A nanobody against a UPF0033 domain

An isoleucine on a helix of the target, a UPF0033 domain-containing protein from Sulfolobaceae, sat at the heart of this site, with charged and polar residues around it and a strand running alongside. The binder was a 125-residue nanobody. All structures and binding outcomes here came from computational prediction, and none was measured in an experiment.

The target sequence was: MKIVVDLIGLCCSVPQMIVYSKLKKMKDTDLLEIIVEKNSSQDRDVINVIQHFNVYVETEFLDDKVIYRVRKMT

The starting nanobody was: QVQLQESGGGLVQAGGSLRLSCAASGRTFSIFRMGWFRKAPGKEREFVAAIRWGNGRTYYADSVKGRFAFSRDNAKNTVYLQMNSLKPEDTAVYYCVASHHLNRPPSSEDGYDYWGQGTQVTVSS

In silico complex, binder last:
């Protein structure tokens, strides 16, 4: 139930639409691993989407990427 | 890479009020939670309050519930702790905290990545 959402190279509103759809359909046992370009507009947009859901989040910072590991609150 | 600056501490009489402020700078768009802890002499550091950034939900330690109110400014990146009906037992250094995570209880010190320098609150009889 690990779902990898690699957004690297995607632009405009596509990353936030994908993340919203995945979060909306998320099951209690799912782990969403969301990969974004660090400090990019997609990073900011994805965070804004995540903030609207009642979820657990772990953040991993890499050199050029950020990984948000999201689990549903039960 | 978040920096936290507390302000608003000081000396106040018992029964009085004080408002603490905490301004965040740096990579603030990915803060998920902010909070306050306090350290009194001879005691372990204890949780005071937290606010979940996205929805504004607040959490309070039982010892301050009903007396303290945690809020955030719509101008963003700043939170406030309104402390009313202060008691000598509230005397402590108050630390602002922030996290890029929501994976620990709001009362857990381990759940916060960034800590301010602290601001002294002293409540006299």
């Amino acid at each position: 139930m690990k779902i990898v959402v690699d957004l690297i190279g995607l632009c405009c509103s596509v990353p936030q639409m994908i993340v919203y759809s995945k979060l909306k359909k998320m099951k209690d046992t799912d782990l969403l691993e969301i990969i974004v370009e660090k400090n990019s507009s997609q990073d900011r947009d994805v965070i804004n989407v995540i903030q609207h859901f009642n979820v657990y989040v772990e953040t991993e910072f890499l050199d050029d990427k950020v990984i948000y590991r999201v689990r549903k609150m039960t | 890479q978040v920096q936290l600056q507390e302000s608003g501490g000081g000396l106040v009489q018992a029964g009085g009020s004080l408002r603490l402020s905490c301004a965040a700078s740096g990579r603030t768009f990915s803060i998920f939670r902010m909070g306050w802890f306090r350290k009194a002499p001879g005691k372990e550091r204890e949780f005071v309050a937290a606010i979940r950034w996205g929805n504004g939900r607040t959490y309070y330690a039982d010892s301050v519930k009903g007396r303290f109110a945690f809020s955030r400014d719509n101008a963003k990146n700043t939170v406030y702790l309104q402390m009313n009906s202060l008691k000598p037992e509230d005397t402590a250094v108050y630390y602002c905290v922030a996290s890029h995570h929501l994976n620990r209880p709001p009362s857990s010190e381990d759940g916060y990545d960034y800590w301010g320098q602290g601001t002294q609150v002293t409540v006299s009889s």

Residues are numbered sequentially along each chain, not by an antibody scheme. The isoleucine was the target's Ile47, which shared its helix with Asp43, Arg44, Ile50 and Gln51. The binder's CDR1 loop lay over this helix, CDR2 met its end and the following loop, and CDR3 ran along the target strand containing Val57, Glu58 and Thr59. Each trial made one mutation in the current lead, initially the starting design.

Trial 1 made H101Y in CDR3, and the variant's engagement with the target likely faded. The binder's His101 had rested against the target's Glu58 and Thr59 and hydrogen-bonded to the Thr59 backbone. With tyrosine, no reliable binding arrangement emerged. The longer ring may have been hard to accommodate so close to the strand.

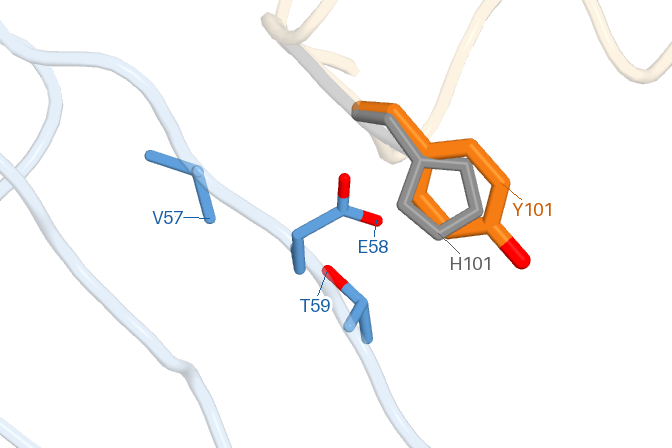
H101Y is shown near the target's Val57, Glu58 and Thr59, with the old side chain gray, the new one orange and target residues blue. The close-ups each come from a single predicted structure, whose polar contacts are dashed; the text goes by what most predictions agree on, which may be fewer bonds.

Trial 2 placed S108R further along CDR3, and the mutation was predicted to be neutral for binding. Neither the serine nor the arginine kept up any contact with the target, so the added positive charge apparently had no partner. The starting design remained the current lead.

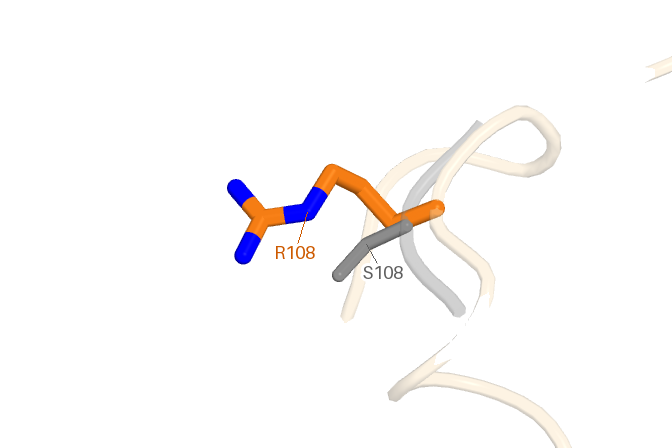
S108R is shown, with no target residue near enough to be drawn.

In trial 3, the binder carrying N103R in CDR3 was computed to bind comparably to the current lead. Asn103 had both touched and hydrogen-bonded to the target's Glu58. Arginine kept the touch but lost the bond, and no salt bridge formed despite the opposite charges. The mutation was not kept.

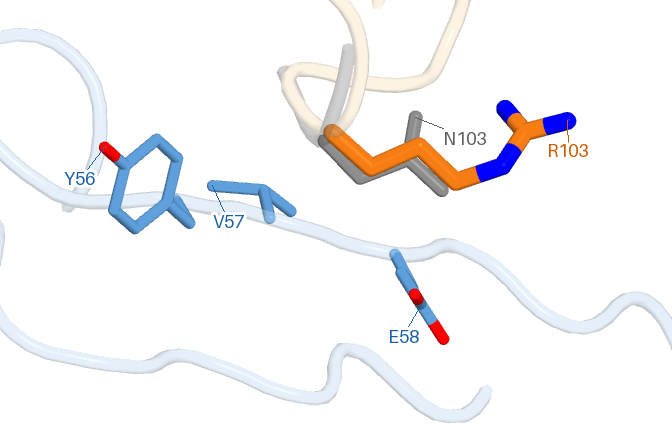
N103R is shown near the target's Tyr56, Val57 and Glu58.

After H101N in trial 4, predicted binding improved. Asparagine preserved this CDR3 position's hydrogen bond to the backbone of the target's Thr59, while giving up the histidine's packing on Glu58 and Thr59. The binder's Gln1 also came to rest on the target's Phe61. Taken with the tyrosine result, this suggested that a compact hydrogen-bonding group suited the strand better than a ring. The H101N variant became the current lead.

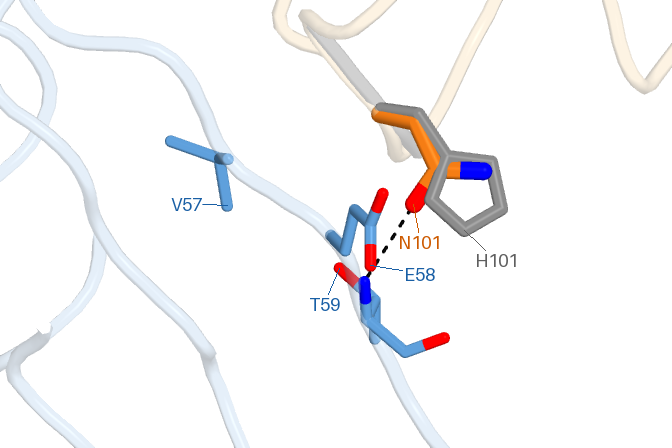
H101N is shown near the target's Val57, Glu58 and Thr59.

Trial 5 introduced S30R in CDR1, which was predicted to stabilize binding. Ser30 had only grazed the target's Ile47. Arginine formed a salt bridge with the target's Asp43, hydrogen-bonded to Asn39 and Tyr68, and lay against Ile47, Phe61 and Tyr68. Such a mixed patch suits arginine, whose long stem can cover nonpolar surface while its charged tip donates hydrogen bonds.

This was partly a handover. The binder's Arg27 lost its own salt bridge to Asp43 and now packed on Asn39 instead of hydrogen-bonding to it, and the binder's Gln1 left Phe61. Position 30 was probably the better place from which to reach the patch. S30R joined H101N in the current lead.

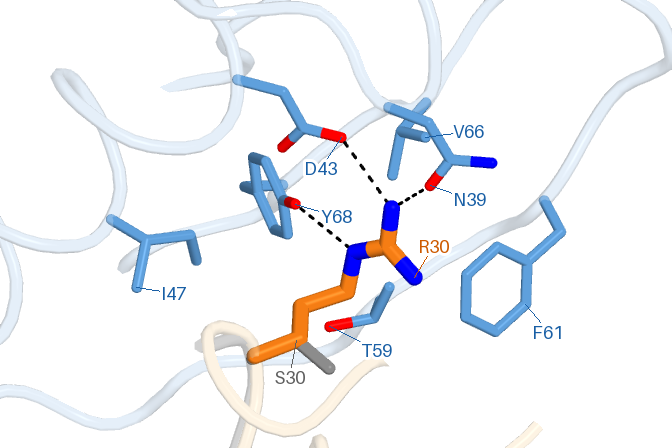
S30R is shown among the target's Asn39, Asp43, Ile47, Phe61 and Tyr68.

Trial 6 tested W53E in CDR2, and the variant was expected to bind far less strongly than the current lead. Trp53 had merely brushed the target's Gln51, yet with glutamate the binder could not be placed with confidence. So light a contact did not explain the loss. The tryptophan may have supported the binder's own loops, or a negative charge may have been unwelcome there.

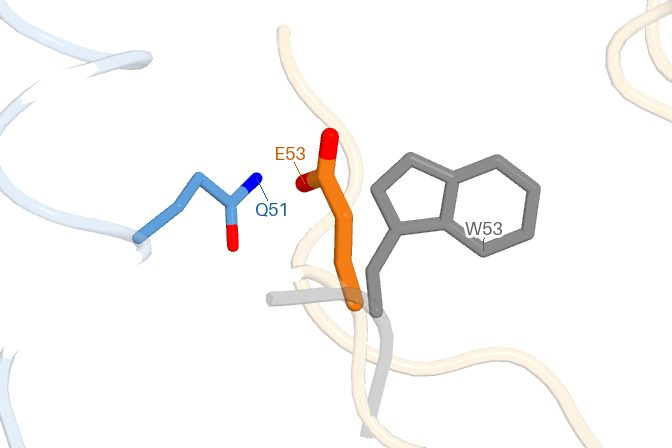
W53E is shown near the target's Gln51, with the variant laid onto the earlier design's pose.

With G54Q in trial 7, engagement with the target likely weakened. Gly54, in CDR2, had hydrogen-bonded through its backbone to the target's Gln51. Glutamine lost that bond, instead lying against the target's Gln51 and His52 and hydrogen-bonding to the latter. In CDR3, Leu102 gained contact with the target's Met73, and Asn103 touched and bonded to Glu58. These additions apparently did not make up for the lost backbone geometry, and glycine stayed.

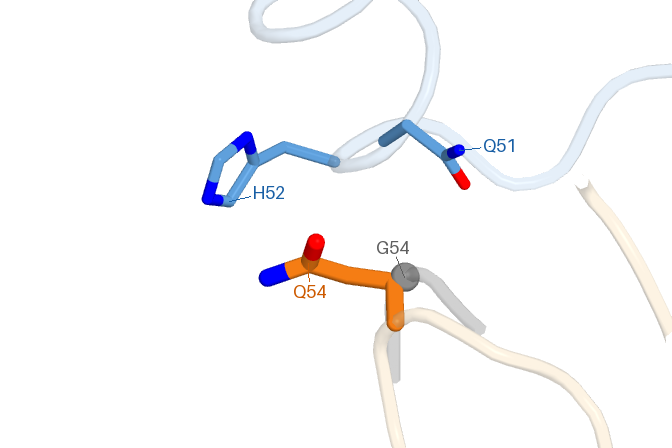
G54Q is shown beside the target's Gln51 and His52.

Trial 8 made F29R in CDR1, a mutation predicted to be highly detrimental to binding. Phe29 had covered the target's Asp43, Arg44 and Ile47, whereas the arginine variant had no well-defined placement. Although Asp43 offered an opposite charge, arginine probably covered this stretch of helix less well than a ring, and it may have been repelled by Arg44.

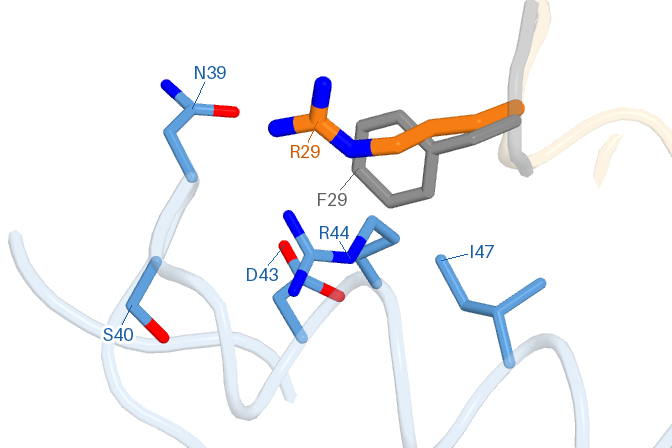
F29R is shown near the target's Asp43, Arg44 and Ile47.

In trial 9, the binder carrying G54P was computed to bind much less favorably than the current lead. Proline rested on the target's Gln51, but the glycine's backbone hydrogen bond was gone, even as the binder's Arg52 gained one to the target's Asn54. Proline has no backbone NH and tightly restricts the chain, so it was a poor candidate to reproduce what glycine did in CDR2.

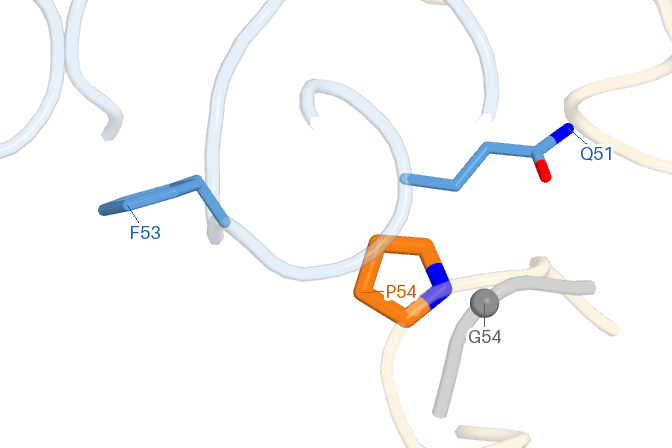
G54P is shown beside the target's Gln51 and Phe53.

After I31L in trial 10, predicted binding deteriorated sharply. This CDR1 position made the same backbone hydrogen bond to the target's Gln51 with either residue, so the contacts offered no explanation. Isoleucine branches nearer the backbone than leucine does, and that shape may have helped to hold the loop in place.

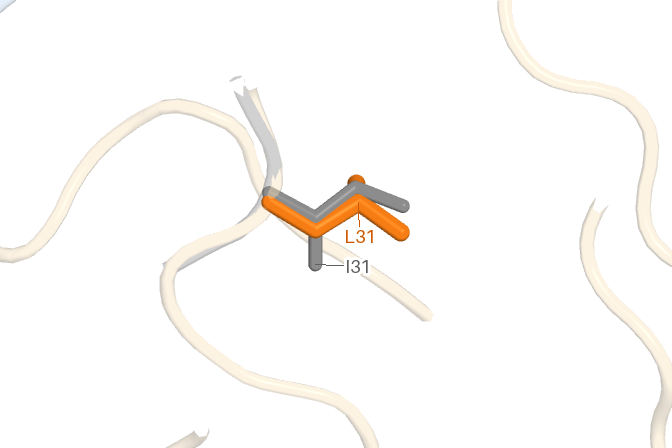
I31L is shown, with no target residue close enough to appear.

Trial 11 brought R52W into CDR2 and was predicted to destabilize binding greatly. The binder's Arg52 had hydrogen-bonded to the backbone of the target's Phe53, in the loop after the helix. Tryptophan made no lasting contact. A rigid ring presumably could not deliver a donor to that backbone as the long, flexible arginine had.

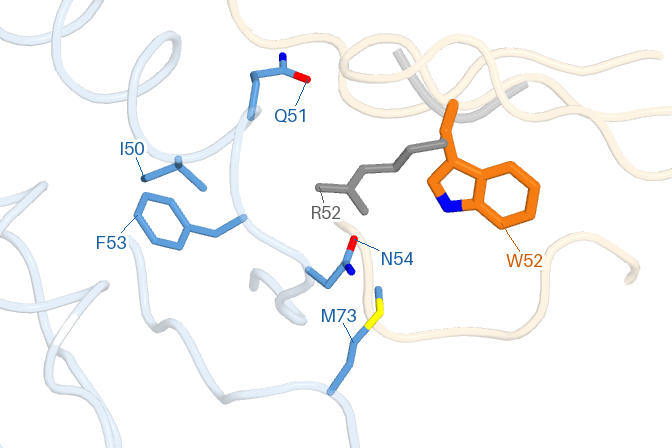
R52W is shown near the target's Gln51, Phe53 and Asn54.

Trial 12 tested G54E, and the variant was expected to bind much more weakly than the current lead. Glutamate lay against the target's Gln51 and His52 but lost the backbone hydrogen bond, and the binder's Arg30 slipped off the target's Ile47. Glutamine, proline and glutamate had now all given up the same bond, suggesting that this part of CDR2 relied on a conformation or close approach that glycine allowed.

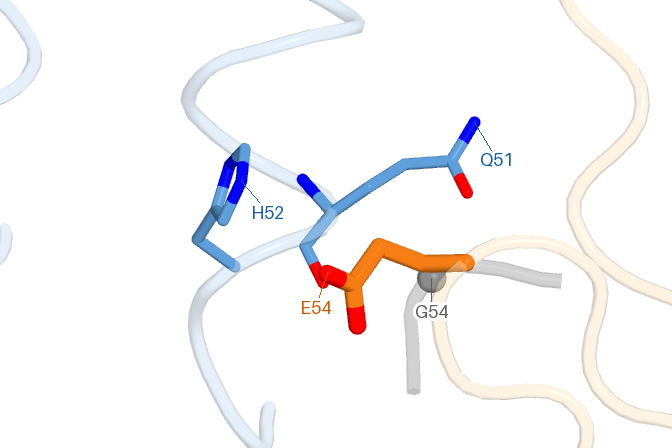
G54E is shown beside the target's Gln51 and His52.

With F32R in trial 13, engagement with the target likely fell steeply. Phe32, in CDR1, had nestled among the target's Ile47, Ile50, Gln51 and Val57, where helix met strand. The arginine variant yielded no dependable model of the complex. Burying a charge in this largely hydrophobic spot would have been costly, which probably accounted for the result.

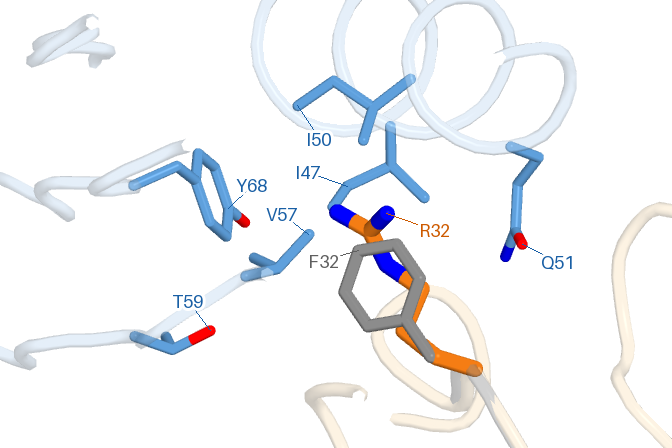
F32R is shown near the target's Ile47, Ile50, Gln51 and Val57, with the variant laid onto the earlier design's pose.

Trial 14 made F32L at the same position, and its predicted effect on binding was neutral. Leucine still touched the target's Ile47 and Val57, though no longer Ile50 or Gln51. The binder's Arg30 lost its packing on Ile47 and Tyr68, and Ile31 lost its bond to Gln51, while Arg52 gained a hydrogen bond to the target's Asn54. Hydrophobic character thus seemed to matter more here than aromaticity. The current lead kept phenylalanine.

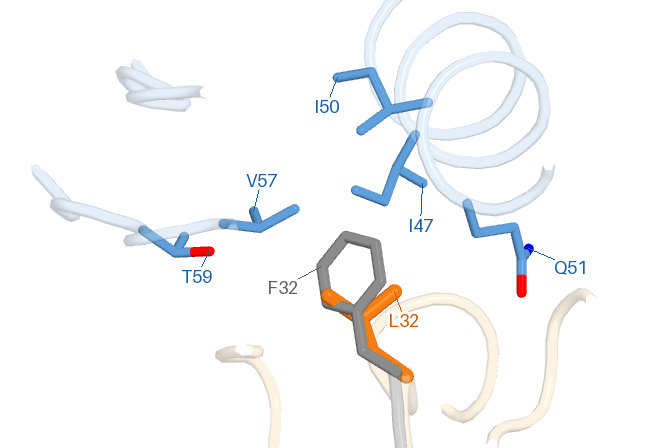
F32L is shown near the target's Ile47, Ile50, Gln51 and Val57.

In trial 15, the binder carrying F29W in CDR1 was computed to bind more favorably than the current lead. Tryptophan retained the phenylalanine's contacts with the target's Asp43, Arg44 and Ile47 and extended to Asn39, although the neighboring Arg30 ceased to pack on Ile47 and Tyr68. In contrast to arginine at position 29, the broader ring offered more flat, uncharged surface, which plausibly covered the helix better. F29W was carried forward with S30R and H101N.

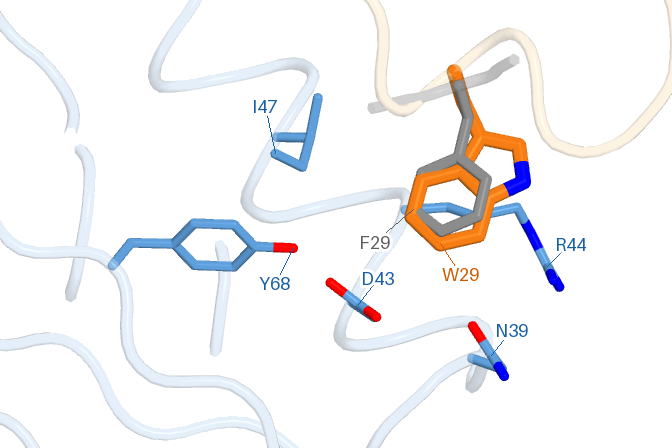
F29W is shown against the target's Asn39, Asp43, Arg44 and Ile47.

After N103S in trial 16, predicted binding remained comparable. In the current lead, this CDR3 asparagine only skimmed the target's Val57 and Glu58, and serine rested on Glu58. Since both a longer and a shorter side chain had made little difference, the position appeared tolerant. The mutation was not retained.

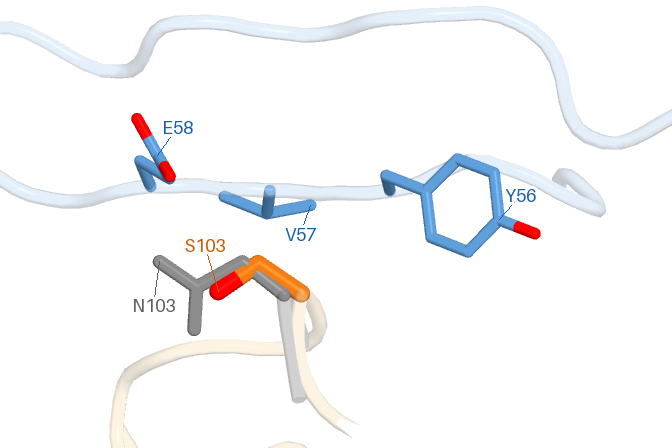
N103S is shown near the target's Tyr56, Val57 and Glu58.

Trial 17 made R52S in CDR2, which was predicted to destabilize binding. Arginine had hydrogen-bonded to the target's Asn54 and to the backbone of Phe53, while serine had no sustained contact and was probably too short to reach. Like tryptophan, it left the target's loop without this partner, and Arg52 stayed.

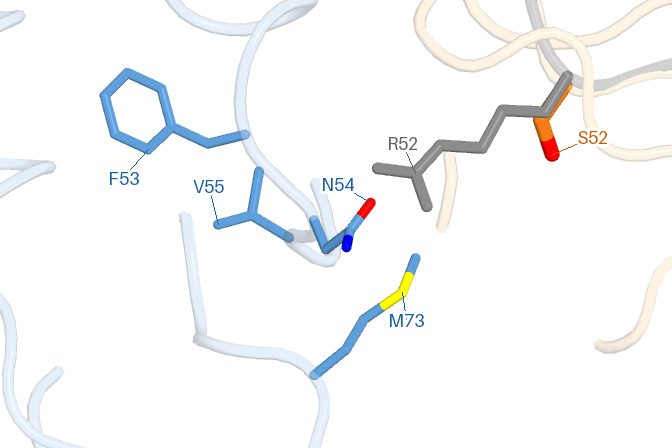
R52S is shown near the target's Phe53, Asn54, Val55 and Met73.

The best design overall combined F29W, S30R and H101N. It was predicted to bind far better than the starting nanobody, with a confidently modelled interface.

Its sequence was: QVQLQESGGGLVQAGGSLRLSCAASGRTWRIFRMGWFRKAPGKEREFVAAIRWGNGRTYYADSVKGRFAFSRDNAKNTVYLQMNSLKPEDTAVYYCVASHNLNRPPSSEDGYDYWGQGTQVTVSS

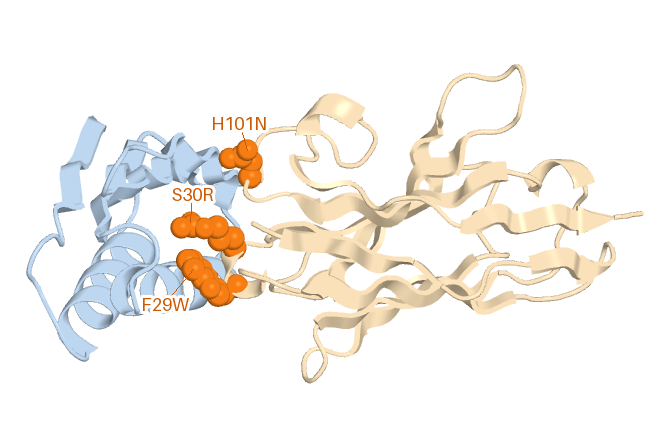
The whole final complex is shown with the target pale blue, the binder pale orange and the side chains that differ from the start as orange spheres.

For this target, the predictions favored a CDR1 that covered the helix around Ile47. That meant a broad aromatic at binder position 29, best of all tryptophan, and a hydrophobic side chain at position 32, either phenylalanine or leucine, facing the target's Ile47 and Val57. Arginine was disfavored at both, but favored at position 30, where it reached the target's Asp43, Asn39 and Tyr68.

Around the end of the helix, the predictions favored keeping the binder's Gly54 for its backbone bond to the target's Gln51, and the binder's Arg52 for its reach to the target's Phe53 and Asn54. They also warned against swapping the binder's Ile31 for leucine or Trp53 for glutamate, for reasons the contacts did not reveal.

Along the strand, the favored design relied on hydrogen bonds involving the backbone, from the binder's His100 and Asn101 to the target's Thr59 and from Leu102 to Val57, though positions 100 and 102 were never varied. Position 101 preferred a small polar side chain to a bulky ring, and added positive charge at 103 or 108 brought no predicted gain.